# Editing a nanobody against L-rhamnose mutarotase

The target was L-rhamnose mutarotase from Chloroflexota: MNMPDKKIIILHVDLAEDKSKIQEYIDYHADVWPEVIEDLRKRPVGRMRIYNSNNRLVMLLEVEKDFNIEDGIHIEPPQPKVAEWSTAMTPLLKKLENGKIDEWAPMNIVFDTKDYYQ

The starting nanobody, numbered sequentially along its chain, was: QVQLQESGGGLVQAGGSLRLSCTTSGLTLDNVILSWFRQAPGEEREFVGAIYGSSGRTDYADSVKGRFTISRDNAKNTFYLQMNSLKTEDTAVYYCAALERVSKIFGLYEAYWGQGTQVTVSS

Co-folded model of the target and the binder:
């Protein structure tokens, strides 16, 4: 019998190492556009929380147990305001040595005290 | 390299019409949203309208619906903003942009901008 039907996945991404860009990202997320919030409600995900330290972002994302992040979570085509929002976010992300921007990537658990406790 | 160049701006009387053009190079049209924005002095940049490269579907800001029309000519790598029934509040620098998808999981876009063209609507 399968009782739980949701899980939390952890993702990370780096912002540019520019203090003004880091602050700009934070400021945007302090007052997210209504169209972006509406779009998020339609995605196949639950609660989304983003944490910041220096230029590092970590996301806690609630999903269904059988969810596969590699299928993507965005809606195509986006509303124009959602596309506009994303064009404001993209320059704030770290540029990698290969010329591409950094992308949200899942993290693996490496330690859980549950595995040691009765 | 991606380049966008606006043309067609100028001075027009209220009630008149003007057609802006945006010529593009270095773009692949899959997953590209071709957009127009405008900015009046002291104001934030405002979305005007967009045409989706894949479907040809259009969307417009409420302030211009029914008056402005976006179209494209893929053979010329050009898209247009037809502005009719112009009002003095339409006075702004108009920018074309191409929004290209650069993220698989979260659907992020990168914007490529033209230099802008001035539109002045006099009463």
């Amino acid at each position: 019998m399968n009782m739980p039907d949701k899980k939390i996945i952890i993702l990370h991404v780096d912002l540019a190492e520019d203090k003004s860009k880091i602050q700009e990202y934070i400021d945007y997320h302090a007052d997210v556009w209504p169209e972006v919030i509406e779009d998020l409600r339609k995605r196949p995900v639950g609660r989304m929380r983003i944490y910041n330290s220096n230029n590092r972002l970590v996301m806690l994302l609630e999903v269904e147990k059988d969810f596969n992040i590699e299928d993507g979570i965005h809606i195509e085509p986006p509303q124009p305001k959602v596309a506009e929002w994303s064009t404001a976010m993209t320059p704030l992300l770290k540029k990698l040595e290969n010329g591409k921007i950094d992308e949200w990537a899942p993290m693996n658990i490496v330690f859980d005290t549950k595995d040691y406790y009765q | 390299q991606v380049q966008l160049q606006e043309s067609g701006g100028g001075l027009v009387q209220a009630g008149g019409s003007l057609r802006l053009s945006c010529t593009t190079s270095g773009l692949t049209l899959d997953n590209v949203i071709l957009s127009w924005f405008r900015q009046a002095p002291g104001e934030e940049r405002e979305f005007v309208g967009a045409i989706y490269g894949s479907s040809g579907r259009t969307d417009y800001a409420d302030s211009v619906k029914g008056r402005f029309t976006i179209s494209r000519d893929n053979a010329k790598n050009t898209f247009y903003l037809q502005m009719n029934s112009l009002k003095t509040e339409d006075t702004a620098v108009y920018y074309c942009a191409a929004l290209e998808r650069v993220s698989k999981i979260f659907g992020l876009y990168e914007a490529y901008w033209g230099q802008g063209t001035q539109v002045t609507v006099s009463s």

All structures and effects on binding described here came from computation, and none was measured.

## CDR3 and its neighboring loops

The first variant was Ile33Ala + Val102Ser + Phe106Leu. In the binder's CDR1, Ile33 had rested on target Pro78. In CDR3, Val102 had touched target Ile101, and Phe106 had sat among target Met59, Ile73 and Trp104. Predicted binding was greatly reduced, so the starting design remained the incumbent, the best design so far. No reliable model of the complex emerged. Each edit trimmed a hydrophobic contact, which may explain the loss, but their effects could not be separated.

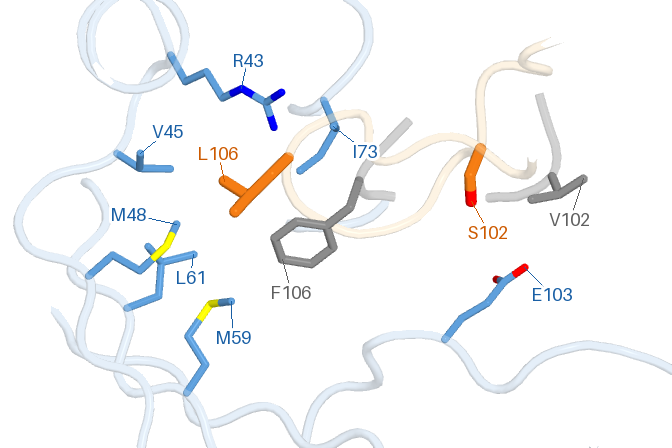
Phe106Leu and Val102Ser are shown with old side chains in gray, new ones in orange, and target residues, including Met48, Met59 and Ile73, in blue. These views use one predicted model apiece and draw its polar contacts as dashes; a bond that most other predictions lack is treated as absent in the text.

Leu108Tyr + Ala111Pro changed two CDR3 residues facing a target helix, where Leu108 had met target Ser86 and Ala111 had met target Thr87. The pair reduced predicted binding and was dropped. The binder could not be placed with confidence, leaving no contacts to explain why.

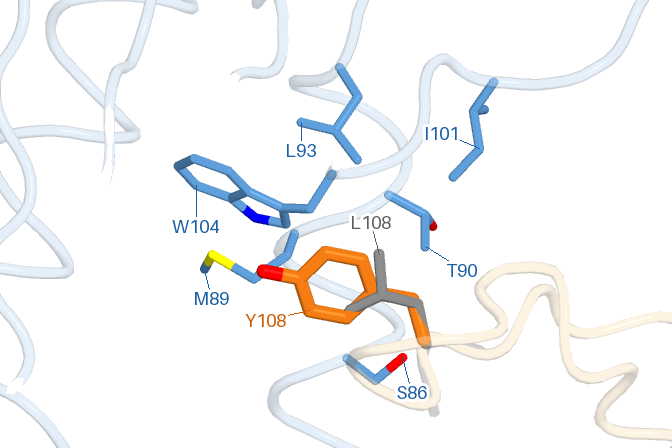
Leu108Tyr is shown with target Ser86, Met89, Leu93 and Trp104.

Next came Tyr52Ser + Leu99Asp + Ile105Tyr. Tyr52, in CDR2, had lain against target Pro77 and hydrogen-bonded to the backbone of Pro78. In CDR3, Leu99 had covered target Ala83 and Thr87, while Ile105 had touched target Ile69 and used its backbone to bond to Ile73 and His74. Predicted binding was reduced, and the docking was uncertain. A charge beside the helix or a bulky ring at binder position 105 could each have been costly.

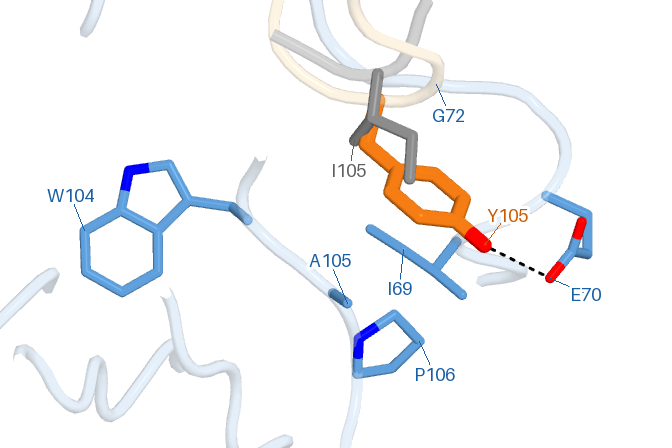
Ile105Tyr appears with target Ile69, Glu70 and Trp104.

In Arg57Tyr + Leu108Gln, the CDR2 arginine had only grazed target Pro77, and the leucine had leaned on target Ser86. Predicted binding was essentially unchanged, and the incumbent stayed. Tyr57 found no lasting partner, whereas Gln108 reached target Leu93 and Glu103 and hydrogen-bonded to the backbone of Asp102. Losses elsewhere, including the contact between binder Phe37 and target Glu84, may have offset these gains.

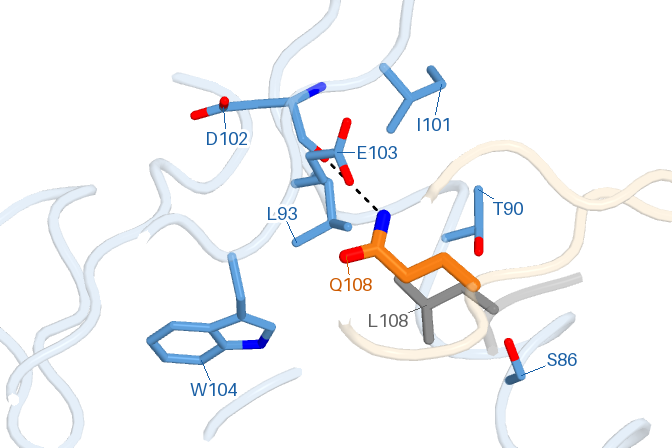
Leu108Gln is drawn with target Ser86, Leu93, Asp102 and Glu103.

Val102Tyr + Tyr109Trp enlarged two CDR3 side chains. Val102 had contacted target Ile101. Tyr109 had lain against target Pro78, Ala83 and Ser86, hydrogen-bonding to Glu76 through its hydroxyl and to Ser86 and Thr90 through its backbone. This variant sharply reduced predicted binding and gave no trustworthy pose. Tryptophan is larger and lacks the hydroxyl, so it may have fitted poorly, although Tyr102 could also have crowded the site.

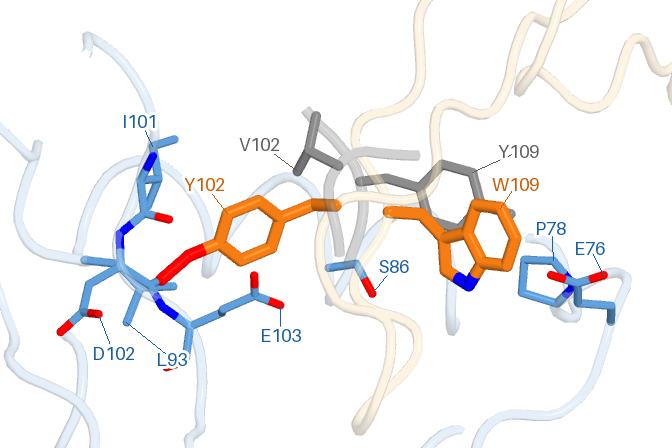
Tyr109Trp and Val102Tyr are shown with target Glu76, Pro78, Ser86 and Ile101.

## CDR2 and the target loop around Glu76

Tyr52Ser + Arg57Asn put smaller polar residues into CDR2. Tyr52 had engaged target Pro77 and the Pro78 backbone, while Arg57 had scarcely reached Pro77. Predicted binding was improved, and this variant became the incumbent. Ser52 hydrogen-bonded to target Glu76, and Asn57 to that residue's backbone. Binder Ile33 gained contact with target Glu76 and Pro77, though some contacts with target Pro80, Ala83 and Glu84 disappeared. The shorter side chains probably let the binder settle closer to this loop. Tyr52Ser had also been part of a losing variant, so a combination's result need not apply to each member.

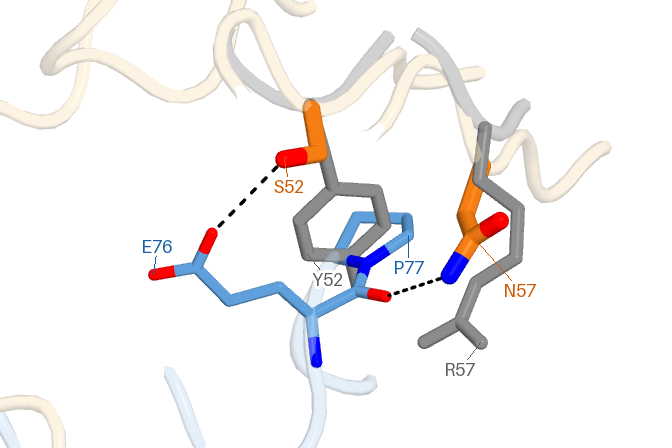
Tyr52Ser and Arg57Asn are shown with target Glu76 and Pro77, the old binder laid onto the new pose.

## CDR3 between the target's strands and helices

Phe106Met + Leu108Tyr was made on that new background. Phe106 had occupied the hydrophobic patch of target Met59, Ile73 and Trp104, and Leu108 had touched target Ser86 and Leu93. The edits improved predicted binding, and both were carried forward. Met106 kept the same partners, while Tyr108 added target Met89 and a hydrogen bond to Trp104. Binder Ile105 also reached target Leu11. Flexible methionine may have adapted to the patch as tyrosine covered more of the helix, but neither edit was tested alone.

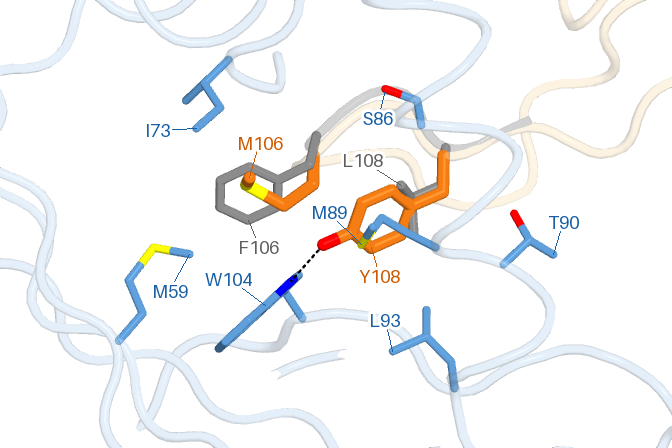
Phe106Met and Leu108Tyr appear with target Met59, Ile73, Met89 and Trp104.

Ser103Ala + Gly107Asp altered two lightly engaged CDR3 residues: the serine had brushed target Glu103, and the glycine target His74 and Ser86. With predicted binding about unchanged, neither edit was kept. Ala103 rested on target Glu103, and Asp107 formed a salt bridge with target Arg43 but also approached the like-charged Asp39. That repulsion, along with the lost bond from binder Tyr109 to target Glu76, may have cancelled the benefit.

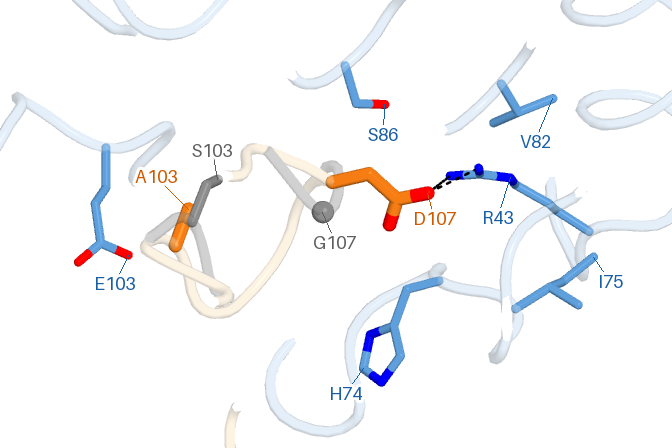
Gly107Asp and Ser103Ala are drawn with target Arg43, His74, Ser86 and Glu103.

Before Arg101Leu + Tyr108Asn, the CDR3 arginine had formed a salt bridge with target Glu76, and the tyrosine had spanned target Ser86, Met89 and Leu93 while bonding to Trp104. Predicted binding was reduced. Leu101 lay against target His74, and Asn108 only skimmed the helix. Losing the charge pair, the ring's broad surface or both probably outweighed new contacts such as a hydrogen bond from binder Ser54 to target Glu76.

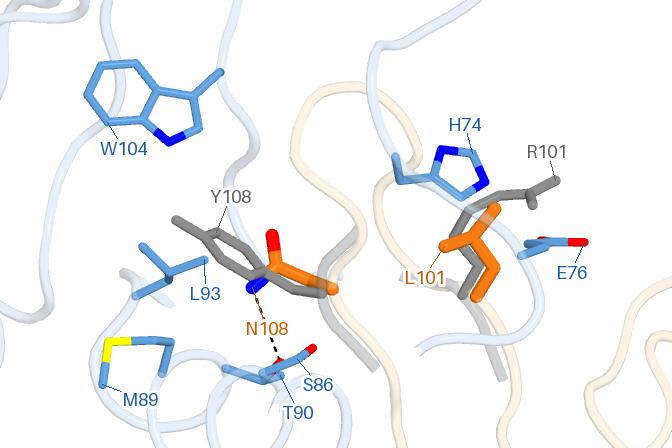
Tyr108Asn and Arg101Leu are shown with target His74, Glu76, Met89 and Leu93.

Ile105His + Tyr109Phe followed. Ile105 had nestled against target Leu11 and Ile69 and paired backbones with Ile73. Tyr109 had touched target Pro78 and Ser86 and bonded to Glu76 and Thr90. Here predicted binding was greatly reduced. His105 kept the backbone pairing and added hydrogen bonds but left target Leu11, while Phe109 kept the tyrosine's contacts except the bond to target Glu76. A polar ring in a hydrophobic spot and a missing hydroxyl were both plausible causes.

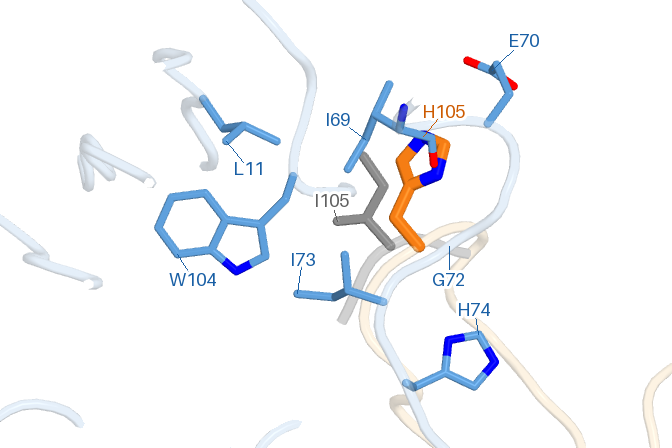
Ile105His appears with target Leu11, Ile69, Glu70 and Ile73.

In Asn57Tyr + Ile105Leu + Tyr108Leu, the incumbent's asparagine had by then only grazed target Glu76 and Pro77. The isoleucine had touched target Leu11 and Ile69, and the tyrosine target Ser86, Met89, Leu93 and Trp104. Predicted binding was strongly reduced. Tyr57 met target Pro77, Leu105 shifted to target Gly72, Ile73 and Trp104, and Leu108 retained only target Ser86. Binder Ser52 and Tyr109 both lost their bonds to target Glu76, suggesting that the disturbance spread beyond the edited sites.

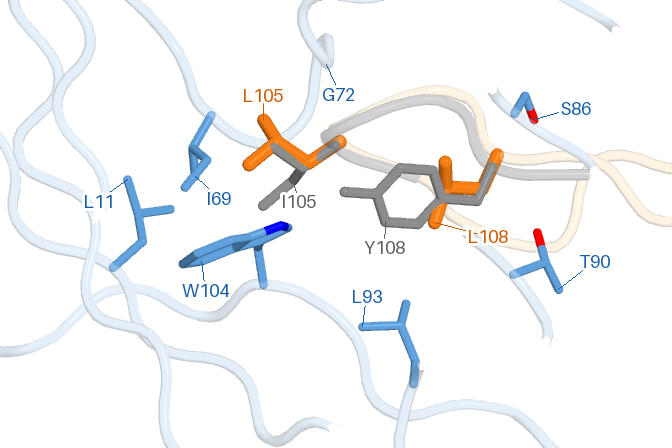
Ile105Leu and Tyr108Leu are drawn with target Leu11, Ile69, Ser86 and Trp104.

Lys104Asn + Gly107Ser replaced a CDR3 lysine whose backbone had bonded to target His74 and a glycine that had lightly touched target His74 and Ser86. The result was practically unchanged predicted binding, so the incumbent held. The Asn104 backbone bonded to target Glu103 instead, and Ser107 hydrogen-bonded to target His74 and Ser86. Such bonds may have gained little because polar groups give up bonds to water to form them.

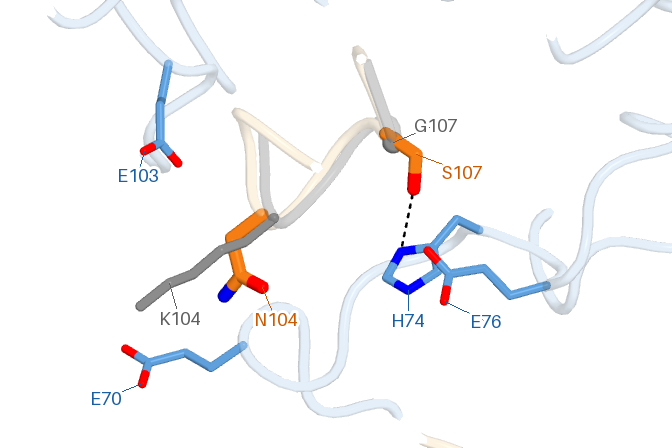
Lys104Asn and Gly107Ser are shown with target His74 and Glu103.

## The surface around target Trp104

Ser52Tyr + Met106Phe + Tyr108Gln restored two starting residues and added a glutamine. Ser52 had bonded to target Glu76, Met106 had contacted target Met59, Ile73 and Trp104, and Tyr108 had covered target Ser86, Met89 and Leu93. Together the edits reduced predicted binding. Tyr52 returned to target Pro77 and Pro78, Phe106 kept the methionine's partners, and Gln108 turned toward target Asp102 and Glu103. Binder Ile33 and Ala50 lost touch with target Pro77, consistent with a large residue at position 52 holding that loop away.

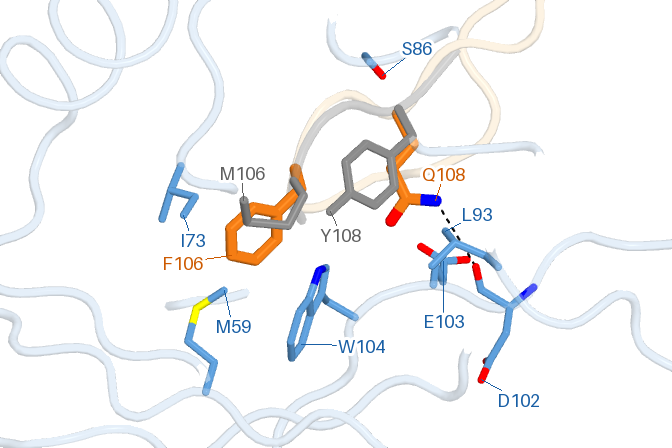
Met106Phe and Tyr108Gln appear with target Met59, Ile73, Asp102 and Glu103.

Ile105Leu + Glu110Phe exchanged the isoleucine beside target Leu11 and Ile69 and a CDR3 glutamate that had rested on target Thr90. Predicted binding was severely reduced, and no dependable placement was found. Both variants containing Leu105 had now fared badly, hinting that isoleucine's branching mattered, although each carried other edits.

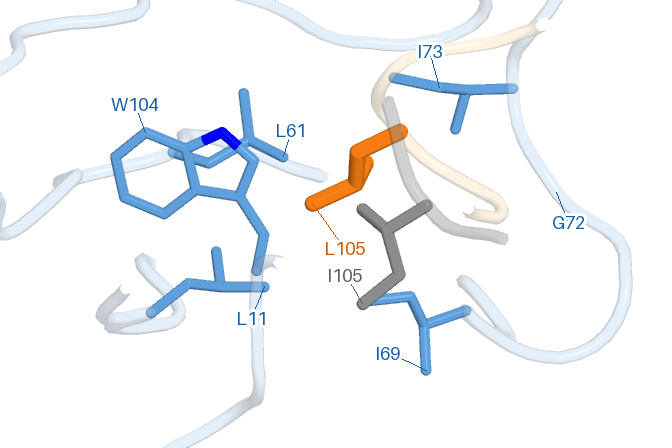
Ile105Leu is drawn with target Leu11, Ile69, Ile73 and Trp104.

With Ser52Tyr + Met106Gln, the edits fell on the serine bonded to target Glu76 and the methionine among target Met59, Ile73 and Trp104. They greatly reduced predicted binding, and the modelled complex was too uncertain to interpret. Glutamine resembles methionine in length, but its amide probably suited those hydrophobic neighbors poorly. The returning tyrosine may have added to the cost.

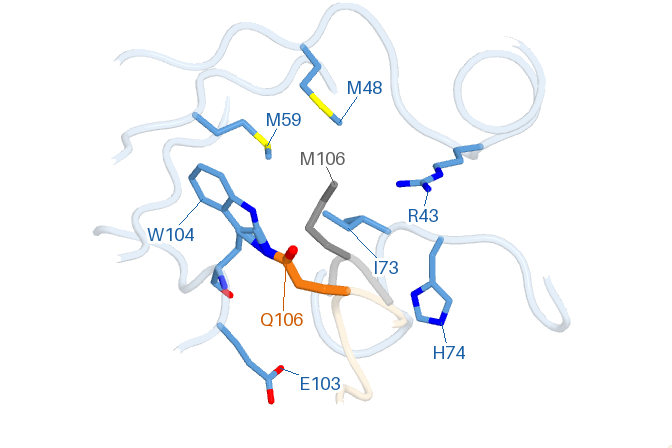
Met106Gln is shown with target Met48, Met59, Ile73 and Trp104.

## Along the target helix from Ser86 to Thr90

Gly107Phe + Tyr108Gly effectively moved an aromatic ring one place along CDR3. Gly107 had made glancing contact with target His74 and Ser86, while Tyr108 had engaged target Ser86, Met89, Leu93 and Trp104. Predicted binding was reduced. Phe107 found target Leu40 and Arg43, and Gly108 offered only a backbone bond to target Ser86. The new ring apparently did not make up for the tyrosine's contacts.

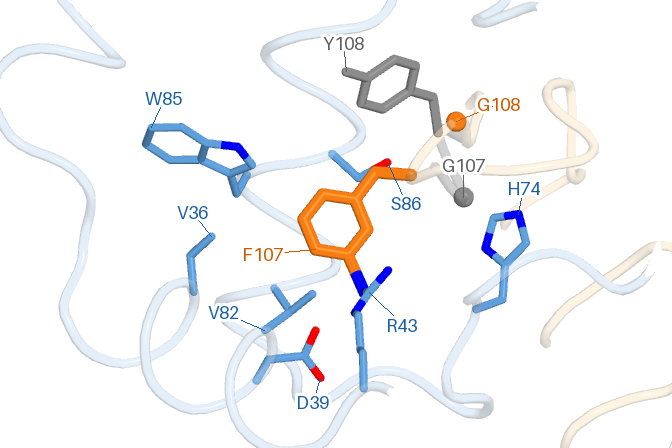
Tyr108Gly and Gly107Phe appear with target Arg43, His74 and Ser86.

Val32Ser + Glu110Ser + Ala111Pro involved a CDR1 valine with no stable target contact, the glutamate on target Thr90, and an alanine just within reach of target Thr87. Predicted binding was improved, making this variant the incumbent. Ser32 still had no steady partner, Ser110 only brushed target Thr90, and Pro111 sat against target Thr87. Proline may have added packing and stiffened CDR3, but these modest contact changes did not establish a cause. Leu108Tyr + Ala111Pro had reduced predicted binding in the starting design, yet both residues were now present, suggesting that their value depended on the surrounding sequence.

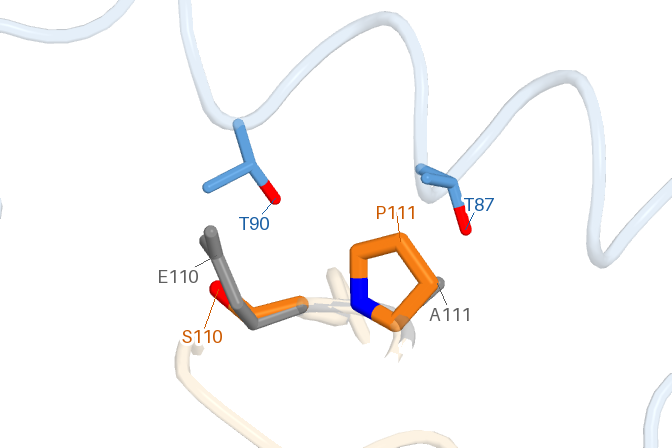
Ala111Pro and Glu110Ser are drawn with target Thr87 and Thr90.

## The whole interface

The best design overall carried Val32Ser + Tyr52Ser + Arg57Asn + Phe106Met + Leu108Tyr + Glu110Ser + Ala111Pro. Its predicted binding was greatly improved over the start, and its interface was modelled with confidence.

Its sequence was: QVQLQESGGGLVQAGGSLRLSCTTSGLTLDNSILSWFRQAPGEEREFVGAISGSSGNTDYADSVKGRFTISRDNAKNTFYLQMNSLKTEDTAVYYCAALERVSKIMGYYSPYWGQGTQVTVSS

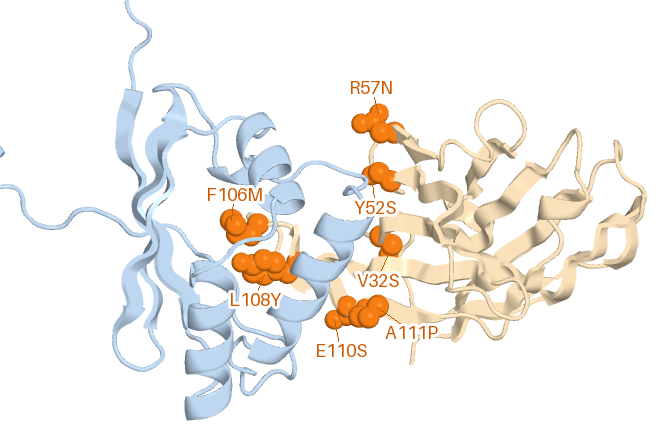
The final complex is shown with the target in pale blue, the binder in pale orange, and side chains that differ from the start as orange spheres.

The predictions favored a binder whose CDR3 supplied well-fitted hydrophobic side chains. Ile105 lay on target Leu11 and Ile69 and paired backbones with Ile73, while Met106 met target Met48, Met59, Ile73 and Trp104. Along the helix, they favored a broad aromatic residue, Tyr108, over target Ser86, Met89 and nearby Leu93, with Ser110 and Pro111 as part of a favorable combination.

At the target's Glu76 loop, the preferred arrangement surrounded the acid with the binder's small polar Ser52, positively charged Arg101 and hydroxyl-bearing Tyr109. Binder Ile33, Ala50 and Phe47 provided nonpolar surface for the neighboring target prolines.

The predictions disfavored variants that replaced binder Arg101, Ile105 or Tyr109, put leucine or glutamine at 106, shrank Tyr108, or restored bulk at 52. Extra polar contacts from position 107 brought no net predicted gain. Because every variant combined edits, these preferences were better supported for groups of residues than for any one alone.